# Reading a minibinder interface on a Chroococcidiopsis DUF3226 protein

Let's begin with the surface our binder covers. It belongs to a DUF3226 domain-containing protein from Chroococcidiopsis, and it combines hydrophobic side chains from helices and strands with polar and charged residues, many in loops. The binder is a helical minibinder of 94 residues.

The target, possibly one domain of the full protein: MPARPTQISKPKLLIGEGSEEILFFNALLSQLNITDVQVLEYGGKPGLGRFLKTLPQISGYREITSLGITRDADDSARSAFQSICSGLRNARLPVPNKLGEITTTTPQISILNISKNRTKS

The starting binder: LSGMTFRQVMALLKTTLHLYLWTGHDNFIDFIKQLMKELEKKAKKLKNKKIKKKVKKIKKLVKRIVEKNQGTAEDVDELFKEMDELKEEYEKSQ

The two are predicted to dock like this:
């Protein structure tokens, strides 16, 4: 199912690579009764930079207080972190110094180290 | 939770901890405790001293961070380091 036209309606925005992340995070958040986090996908590792550049233009973005960016931790975590930092820099967004660190900006930005190693071998 | 593999429980615990620390929602705490309990249960079945030892250390760090509200930035760094090492040790045992 392709993504619906994007509109931000919650104060915390969590972005993940693809539709599996959207389904997983939404199910987890719903199960735990977390209602102030919205989950959007950025369309895989190549799509992150473009998504970040367009993000400030999405209706509701100016109202968010927090942005969380998820990253697959199966590979080099440093390489993944640097790639996200480059995307943030190119979009002229604040860049955290390390994984899990929350910037002092508005919105607060954090890069989350999320494992999704769920593939059946 | 009982139908999950050791690897799946490790991954979900790590994800849930990240979400807890980022959002600040105490709603995650009971679920983190459940995942920790399941990880311990599965670790006992693996008959691997190194894995049991790391799971014990992870439990102590998790408890300090979520239950005692005394987790430092160093404790968080150590927790995720230990979790990554646990994954590596588990992969070697397979």
């Amino acid at each position: 199912m392709p993504a619906r036209p994007t509109q931000i309606s919650k104060p915390k925005l969590l972005i993940g690579e693809g539709s599996e992340e959207i389904l997983f995070f939404n199910a987890l958040l719903s199960q735990l009764n977390i209602t102030d986090v919205q989950v959007l996908e950025y369309g895989g590792k190549p799509g992150l930079g473009r998504f970040l550049k367009t993000l400030p233009q999405i209706s509701g973005y100016r109202e968010i207080t927090s942005l969380g960016i998820t990253r697959d931790a199966d590979d080099s975590a440093r390489s993944a972190f640097q790639s996200i930092c480059s995307g943030l820099r190119n979009a002229r967004l604040p860049v955290p110094n390390k994984l899990g660190e929350i910037t002092t900006t508005t919105p607060q930005i954090s890069i989350l180290n999320i494992s999704k190693n769920r593939t059946k071998s | 939770l009982s139908g999950m593999t050791f690897r799946q429980v490790m991954a979900l615990l790590k994800t849930t901890l990240h979400l807890y620390l980022w959002t600040g929602h105490d709603n995650f705490i009971d679920f983190i405790k459940q995942l920790m309990k399941e990880l311990e249960k599965k670790a006992k079945k693996l008959k691997n001293k190194k894995i049991k030892k790391k799971v014990k250390k992870i439990k102590k760090l998790v408890k300090r961070i979520v239950e005692k509200n005394q987790g430092t930035a160093e404790d968080v760094d150590e927790l995720f380091k230990e979790m990554d090492e646990l994954k590596e040790e588990y992969e070697k045992s397979q």

Every structure and binding effect here is a computed prediction, and may be mistaken.

At the outset, the binder's first helix lays Leu12, Thr15, Leu19 and Trp22 against the target. A loop carrying His25 leads into the second helix, which contributes Asn27, Phe28 and Tyr-free hydrophobic packing through Phe31. Each round makes substitutions in the baseline, the best design so far, and is judged against it. Residues belong to the binder unless I assign them to the target.

## p.Leu19Lys + p.Lys87Arg

This pair is predicted to be severely damaging, and no reliable pose emerges. In the baseline, Leu19 on the first helix rests against target Phe25, while Lys87 on the fourth only grazes target Asp74. Pushing a charge into a hydrophobic contact is a plausible cause, though we cannot separate the two substitutions.

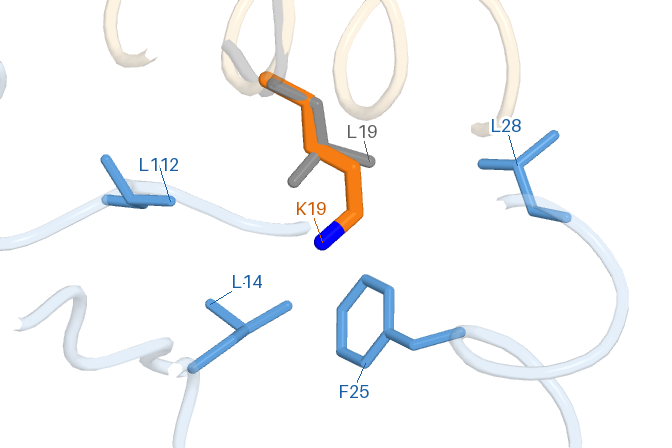
Here p.Leu19Lys is overlaid on the earlier pose near target Leu14, Phe25, Leu28 and Leu112, with the old side chain gray, the new one orange and target residues blue. Dashes in these pictures mark polar contacts in a single prediction; the discussion ignores those that don't recur across predictions.

## p.Leu12Met + p.Asp77Glu

Both are predicted to be tolerated, with the ranking essentially unchanged. Methionine takes over leucine's contact with target Phe24. On the fourth helix, glutamate keeps the salt bridge to target Lys98 and adds some packing. Each position retains its chemistry, and we retain the baseline.

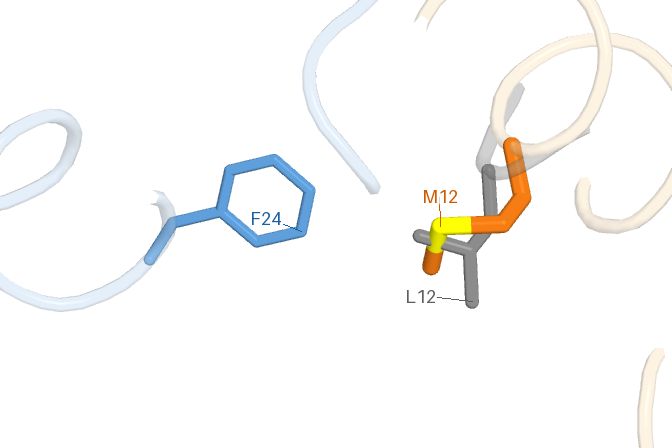
We see p.Leu12Met beside target Phe24.

## p.His25Glu + p.Lys87Met

The variant ranks worse. His25 hydrogen-bonds to target Asp36; glutamate instead finds a salt bridge with target Lys12, but brings its negative charge close to that aspartate. Repulsion may outweigh the new pairing. Met87 also loses the faint contact with target Asp74, so the blame could be shared.

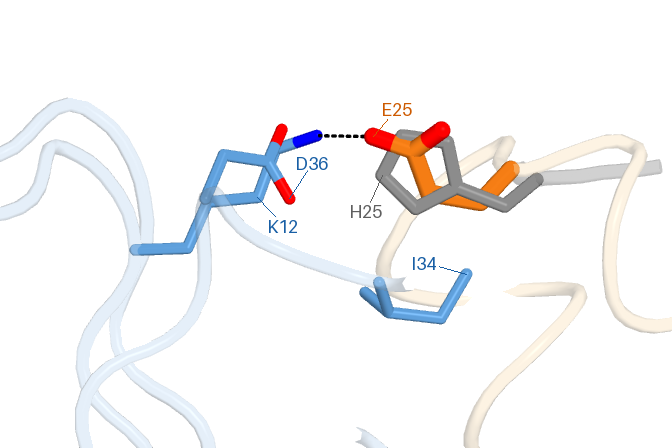
This view places p.His25Glu among target Lys12, Ile34 and Asp36.

## p.Ala11Ile + p.Leu21Asn + p.Trp22Leu

Together, these are predicted to be damaging. Look at how far Trp22 reaches: across the target's strand residues Lys12 to Leu14, Val37, Ser66 to Gly68, and Leu112. Leucine covers only Ser66 to Gly68, and that shrinkage probably costs more than its new backbone hydrogen bond to target Ser66 returns. Asn21 settles against target Ile102, while position 11 still just brushes target Ser115.

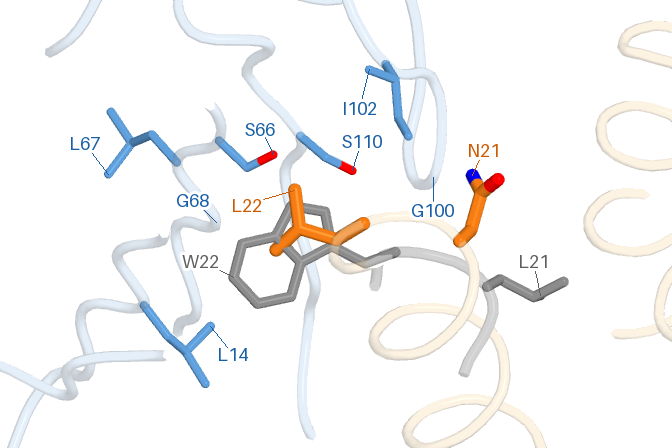
Shown are p.Trp22Leu and p.Leu21Asn with target Ser66, Leu67, Gly68 and Ile102.

## p.Met4Leu + p.His18Ile + p.Lys87Phe

The result ranks about level with the baseline, which stays. Ile18 turns a marginal first-helix contact into packing against target Leu112 and Ile114, and Phe87 meets target Ser115. Position 4 remains out of steady contact, and Leu19 loses target Phe25. New packing, then, need not bring a net gain.

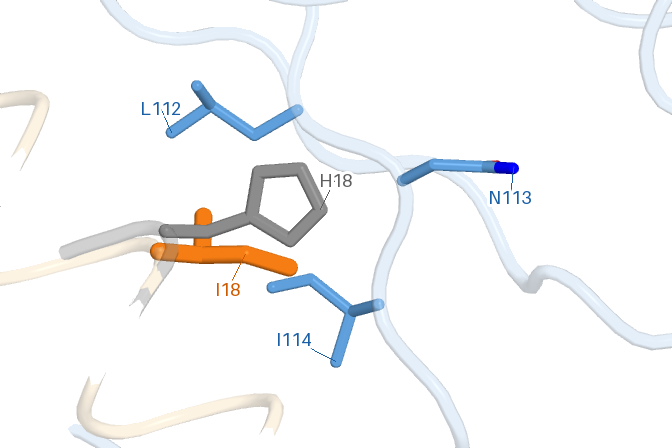
The close-up shows p.His18Ile near target Leu112, Asn113 and Ile114.

## p.Lys14Tyr + p.Trp22Leu

This combination ranks worse. Tyr14, like lysine, hardly reaches target Asn113. Leu22 packs only against target Ser66 and Leu67, and Thr15 shifts from target Ile114 to target Phe25. Leucine at 22 has now fared poorly with different partners, which suggests that the large indole ring matters.

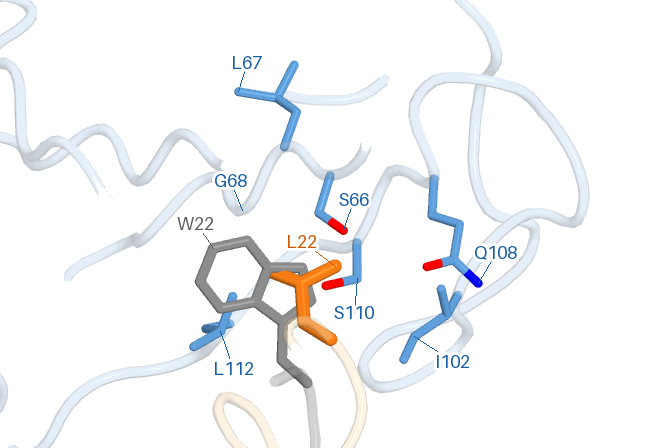
Here p.Trp22Leu appears with target Ser66, Leu67, Gly68 and Leu112.

## p.Arg7Tyr + p.Leu21Pro + p.Lys87Arg

The prediction is strongly damaging, and the contacts do not explain it. Tyr7 trades a light touch on target Asn117 for packing against target Arg118, while positions 21 and 87 stay marginal. Proline lacks the amide hydrogen a helix needs, so it may strain the first helix just before Trp22. But Arg87 also featured in our first setback, and we cannot clear it.

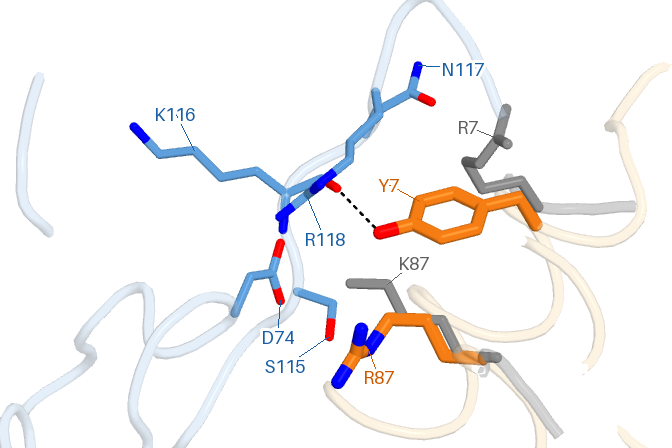
We see p.Lys87Arg and p.Arg7Tyr near target Asp74, Ser115, Asn117 and Arg118.

## p.Met10Ala + p.Arg64Lys

These substitutions are predicted to be tolerated, with no appreciable change. Neither position 10, on the first helix, nor 64, on the third, holds a lasting contact with the target before or after. The baseline stands.

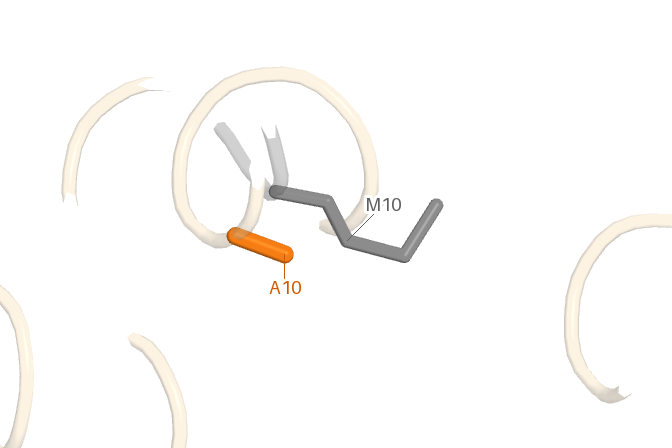
This is p.Met10Ala, with no target residue close enough to draw.

## p.His18Asn + p.Leu21Met

The ranking hardly moves. Where histidine only skimmed the surface, Asn18 packs along target Leu112 to Ile114 and hydrogen-bonds to the backbone of target Asn113. Met21, like leucine, just grazes target Ile102. An amide suits exposed backbone, yet this pair does not displace the baseline.

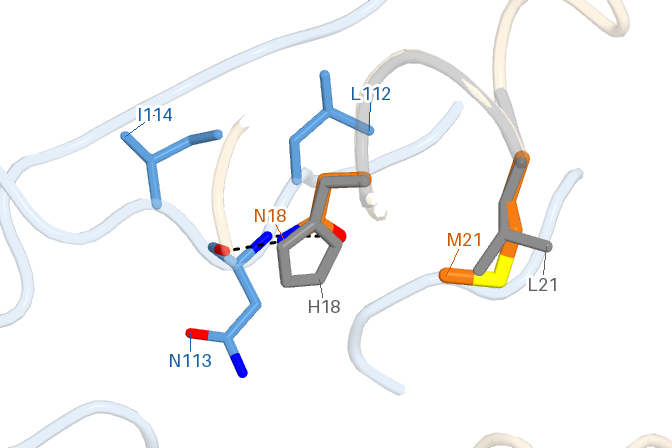
Shown are p.His18Asn and p.Leu21Met with target Leu112, Asn113 and Ile114.

## p.Leu21Tyr + p.Trp22Tyr

This variant ranks far worse. Tyr21 gains packing against target Ile102, and Tyr22 hydrogen-bonds to the target backbone at Leu13 and Ser66 to Gly68. That sounds attractive, but tryptophan's packing against target Leu14, Val37 and Leu112, among others, is gone. My reading is that polar bonds cannot replace that broad hydrophobic coverage, although Tyr21 may contribute to the loss.

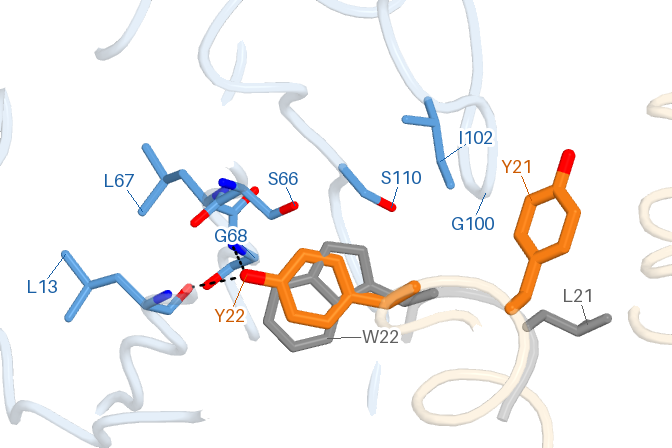
Here p.Trp22Tyr and p.Leu21Tyr sit near target Leu13, Ser66, Leu67, Gly68 and Ile102.

## p.Leu19Asn + p.Asn27Phe

The pair is predicted to be highly damaging, leaving the binder's placement uncertain. Leu19, which met target Phe25, again becomes polar. On the second helix, Asn27 packed against target Ile34 and hydrogen-bonded to the backbone of target Leu32, a bond that phenylalanine's side chain cannot make. Either change could be responsible.

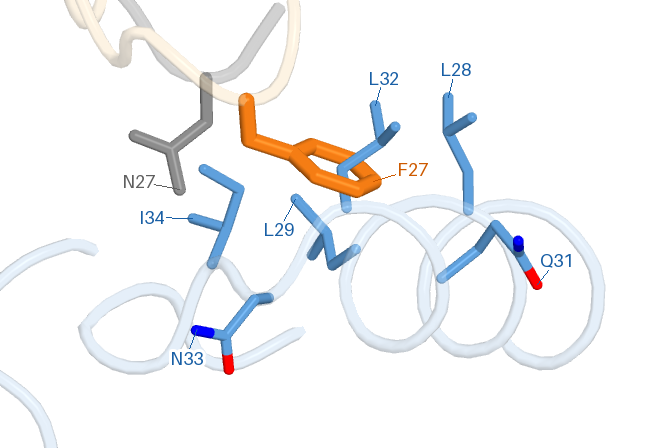
Overlaid on the earlier pose, p.Asn27Phe is shown near target Leu32, Asn33 and Ile34.

## p.Lys14Asn + p.His25Lys

This variant ranks better and becomes the baseline. Asn14 converts a glancing contact into a hydrogen bond with the backbone of target Asn113. Lys25 replaces histidine's hydrogen bond to target Asp36 with a salt bridge, and packs against target Lys12 and Ile34. Leu19 also picks up target Leu14. Recall the glutamate at 25: the contrast suggests that this spot prefers positive charge, though Asn14 may share the credit.

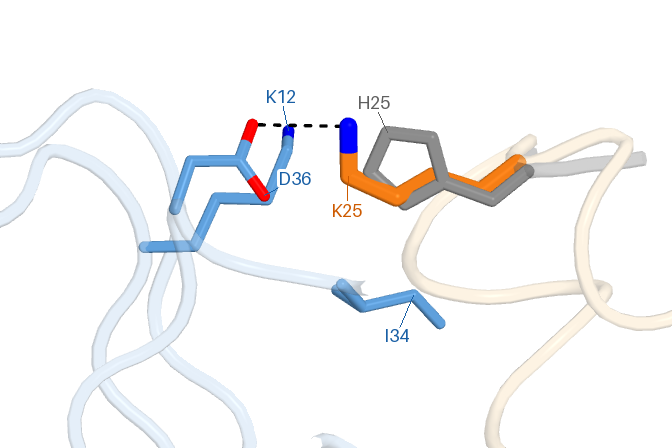
This view shows p.His25Lys among target Lys12, Ile34 and Asp36.

## p.Trp22Asn + p.Lys25Gln

Against our new baseline, these rank far worse, with no dependable pose. Asparagine is small and polar where tryptophan spread over the target's strands, and neutral glutamine cannot form the salt bridge to target Asp36. Two likely anchors disappear together.

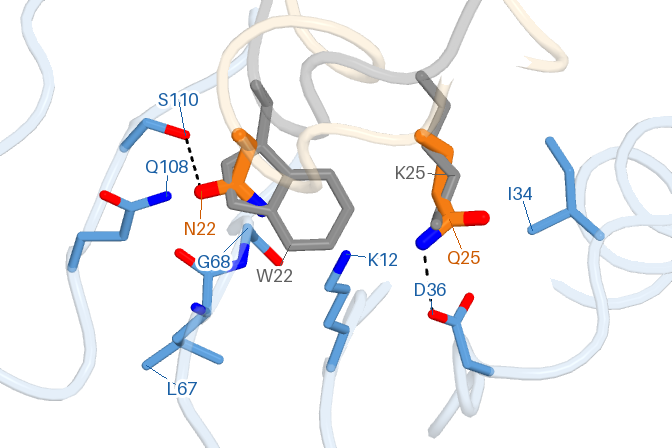
We see p.Trp22Asn and p.Lys25Gln with target Lys12, Ile34, Asp36, Leu67 and Gly68.

## p.Arg7Phe + p.Gln8His

The model rates this pair as tolerated, about even with the baseline. Arg7, early in the first helix, by now rests against target Asn117; phenylalanine keeps that contact and adds target Lys116. His8 hydrogen-bonds to target Asn117, which glutamine scarcely reached. This loop seems to offer little reward, and neither substitution is kept.

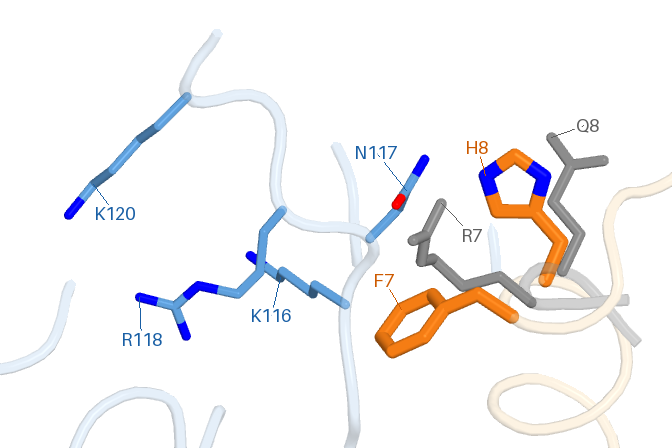
Shown are p.Arg7Phe and p.Gln8His beside target Lys116, Asn117 and Arg118.

## p.Thr16Asn + p.Phe31Tyr

These are predicted to be advantageous, and we carry both forward. Tyr31 packs against target Leu28 and Leu32, just as phenylalanine did. Asn16, on the first helix, brushes both leucines, where threonine brushed only target Leu28. Such similar contacts leave the improvement unexplained.

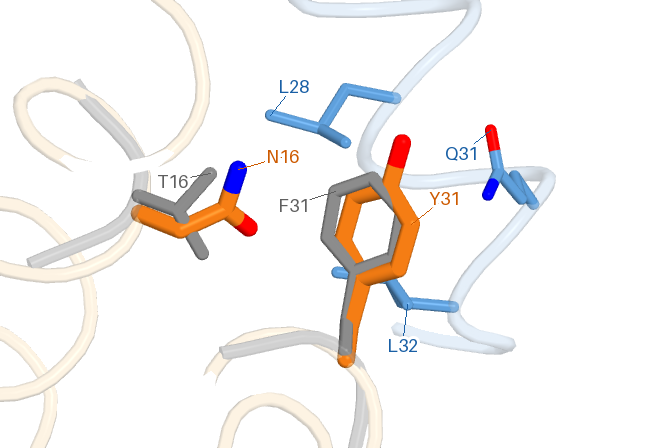
Here p.Phe31Tyr and p.Thr16Asn face target Leu28, Gln31 and Leu32.

## p.Lys25Met + p.Asn27Phe

The variant ranks far worse, and the model cannot place it with confidence. Methionine removes the charge that paired with target Asp36, and phenylalanine removes the amide that bonded to the backbone of target Leu32. Hydrophobic side chains apparently make poor partners for this polar edge.

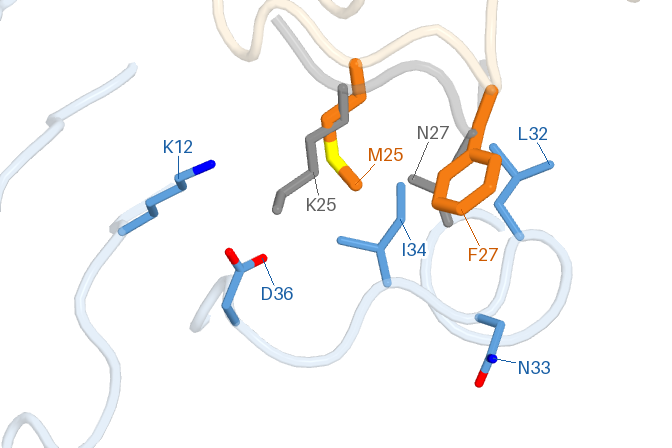
The close-up shows p.Lys25Met and p.Asn27Phe near target Leu32, Ile34 and Asp36.

## p.Lys25Ala + p.Asn27Gln + p.Lys87Met

The predicted effect is damaging. Ala25 and Gln27 both still meet target Ile34, but the salt bridge to target Asp36 and the hydrogen bond to target Leu32 vanish. Glutamine has the same amide as asparagine, so length may matter. Met87 also gives up the salt bridge that Lys87 makes with target Asp74 in this baseline, and Tyr31 slips off target Leu32. We cannot apportion the cost.

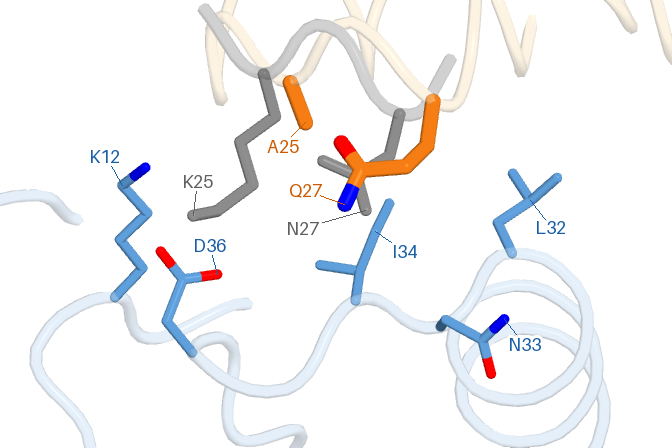
We see p.Asn27Gln and p.Lys25Ala with target Lys12, Leu32, Ile34 and Asp36.

## p.His18Met + p.Phe28Met

This pair ranks worse. In the current baseline, His18 packs against target Ile114 and hydrogen-bonds to the backbone of target Asn113; methionine does neither. Met28 keeps target Leu32 and Ile34, but neighbouring Lys25 and Asn27 lose packing. Since Ile18 was tolerated earlier, the missing bond may not be the whole story, and the ring at 28 may help seat the second helix.

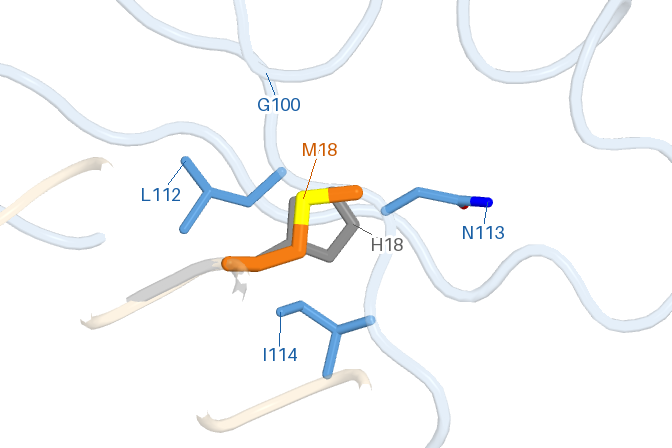
This is p.His18Met near target Leu112, Asn113 and Ile114.

## p.Gly3His + p.His18Asn + p.Thr23Ser

The trio ranks better and becomes the baseline. Asn18 preserves the bond to target Asn113 and the contact with target Ile114. Ser23 makes a backbone hydrogen bond to target Lys12, which threonine only skimmed, and Asn14 shifts its bond to the backbone of target Ser115. Position 3 has no steady target contact either way. Asn18 brought no gain in its earlier pairing, and the bond from position 23 also appeared in poorer variants, so the credit stays with the combination.

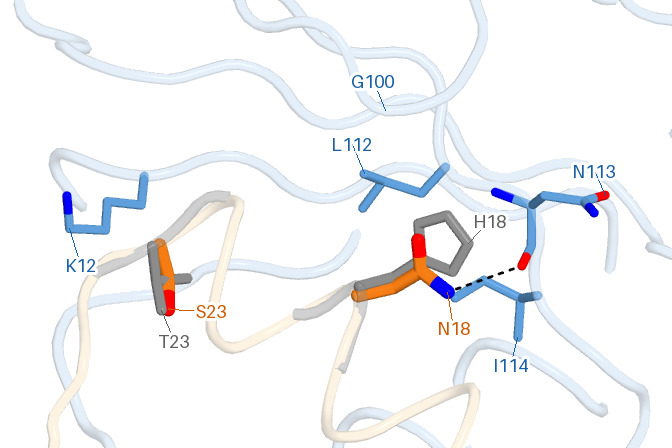
Shown are p.His18Asn and p.Thr23Ser with target Lys12, Asn113 and Ile114.

## The design we end with

That baseline is our best overall. It ranks far better than the start, with a confidently predicted interface, and carries p.Gly3His + p.Lys14Asn + p.Thr16Asn + p.His18Asn + p.Thr23Ser + p.His25Lys + p.Phe31Tyr.

Its sequence: LSHMTFRQVMALLNTNLNLYLWSGKDNFIDYIKQLMKELEKKAKKLKNKKIKKKVKKIKKLVKRIVEKNQGTAEDVDELFKEMDELKEEYEKSQ

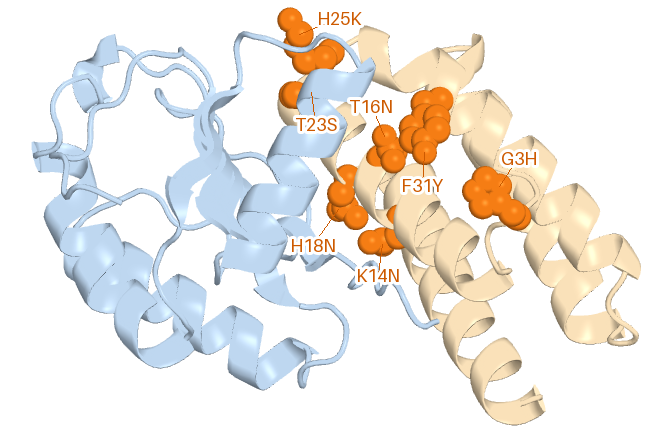
The whole final complex shows the target in pale blue, the binder in pale orange and the side chains changed from the start as orange spheres.

## What this target wants

The predictions favor a hydrophobic centre: tryptophan at 22 across the target's strands, leucine at 19 against target Leu14, and leucine or methionine at 12 against target Phe24, with Thr15 alongside. On the second helix, they favor rings at 28 and 31 over target Leu28, Leu32 and Ile34.

Around that centre, they favor well-matched polar partners: lysine at 25 for target Asp36, and asparagine at 27 for the backbone of target Leu32. The best design also uses asparagines at 14 and 18 along the target backbone from Asn113 to Ser115, an acid at 77 for target Lys98, and lysine at 87 for target Asp74.

They argue against replacing Trp22 or Asn27, making 19 polar, giving up the positive charge at 25, or putting proline in the first helix. Each warning comes from combined substitutions, so trust most those that recur. And be wary of extra contacts for their own sake: here they often appear without any predicted gain in binding.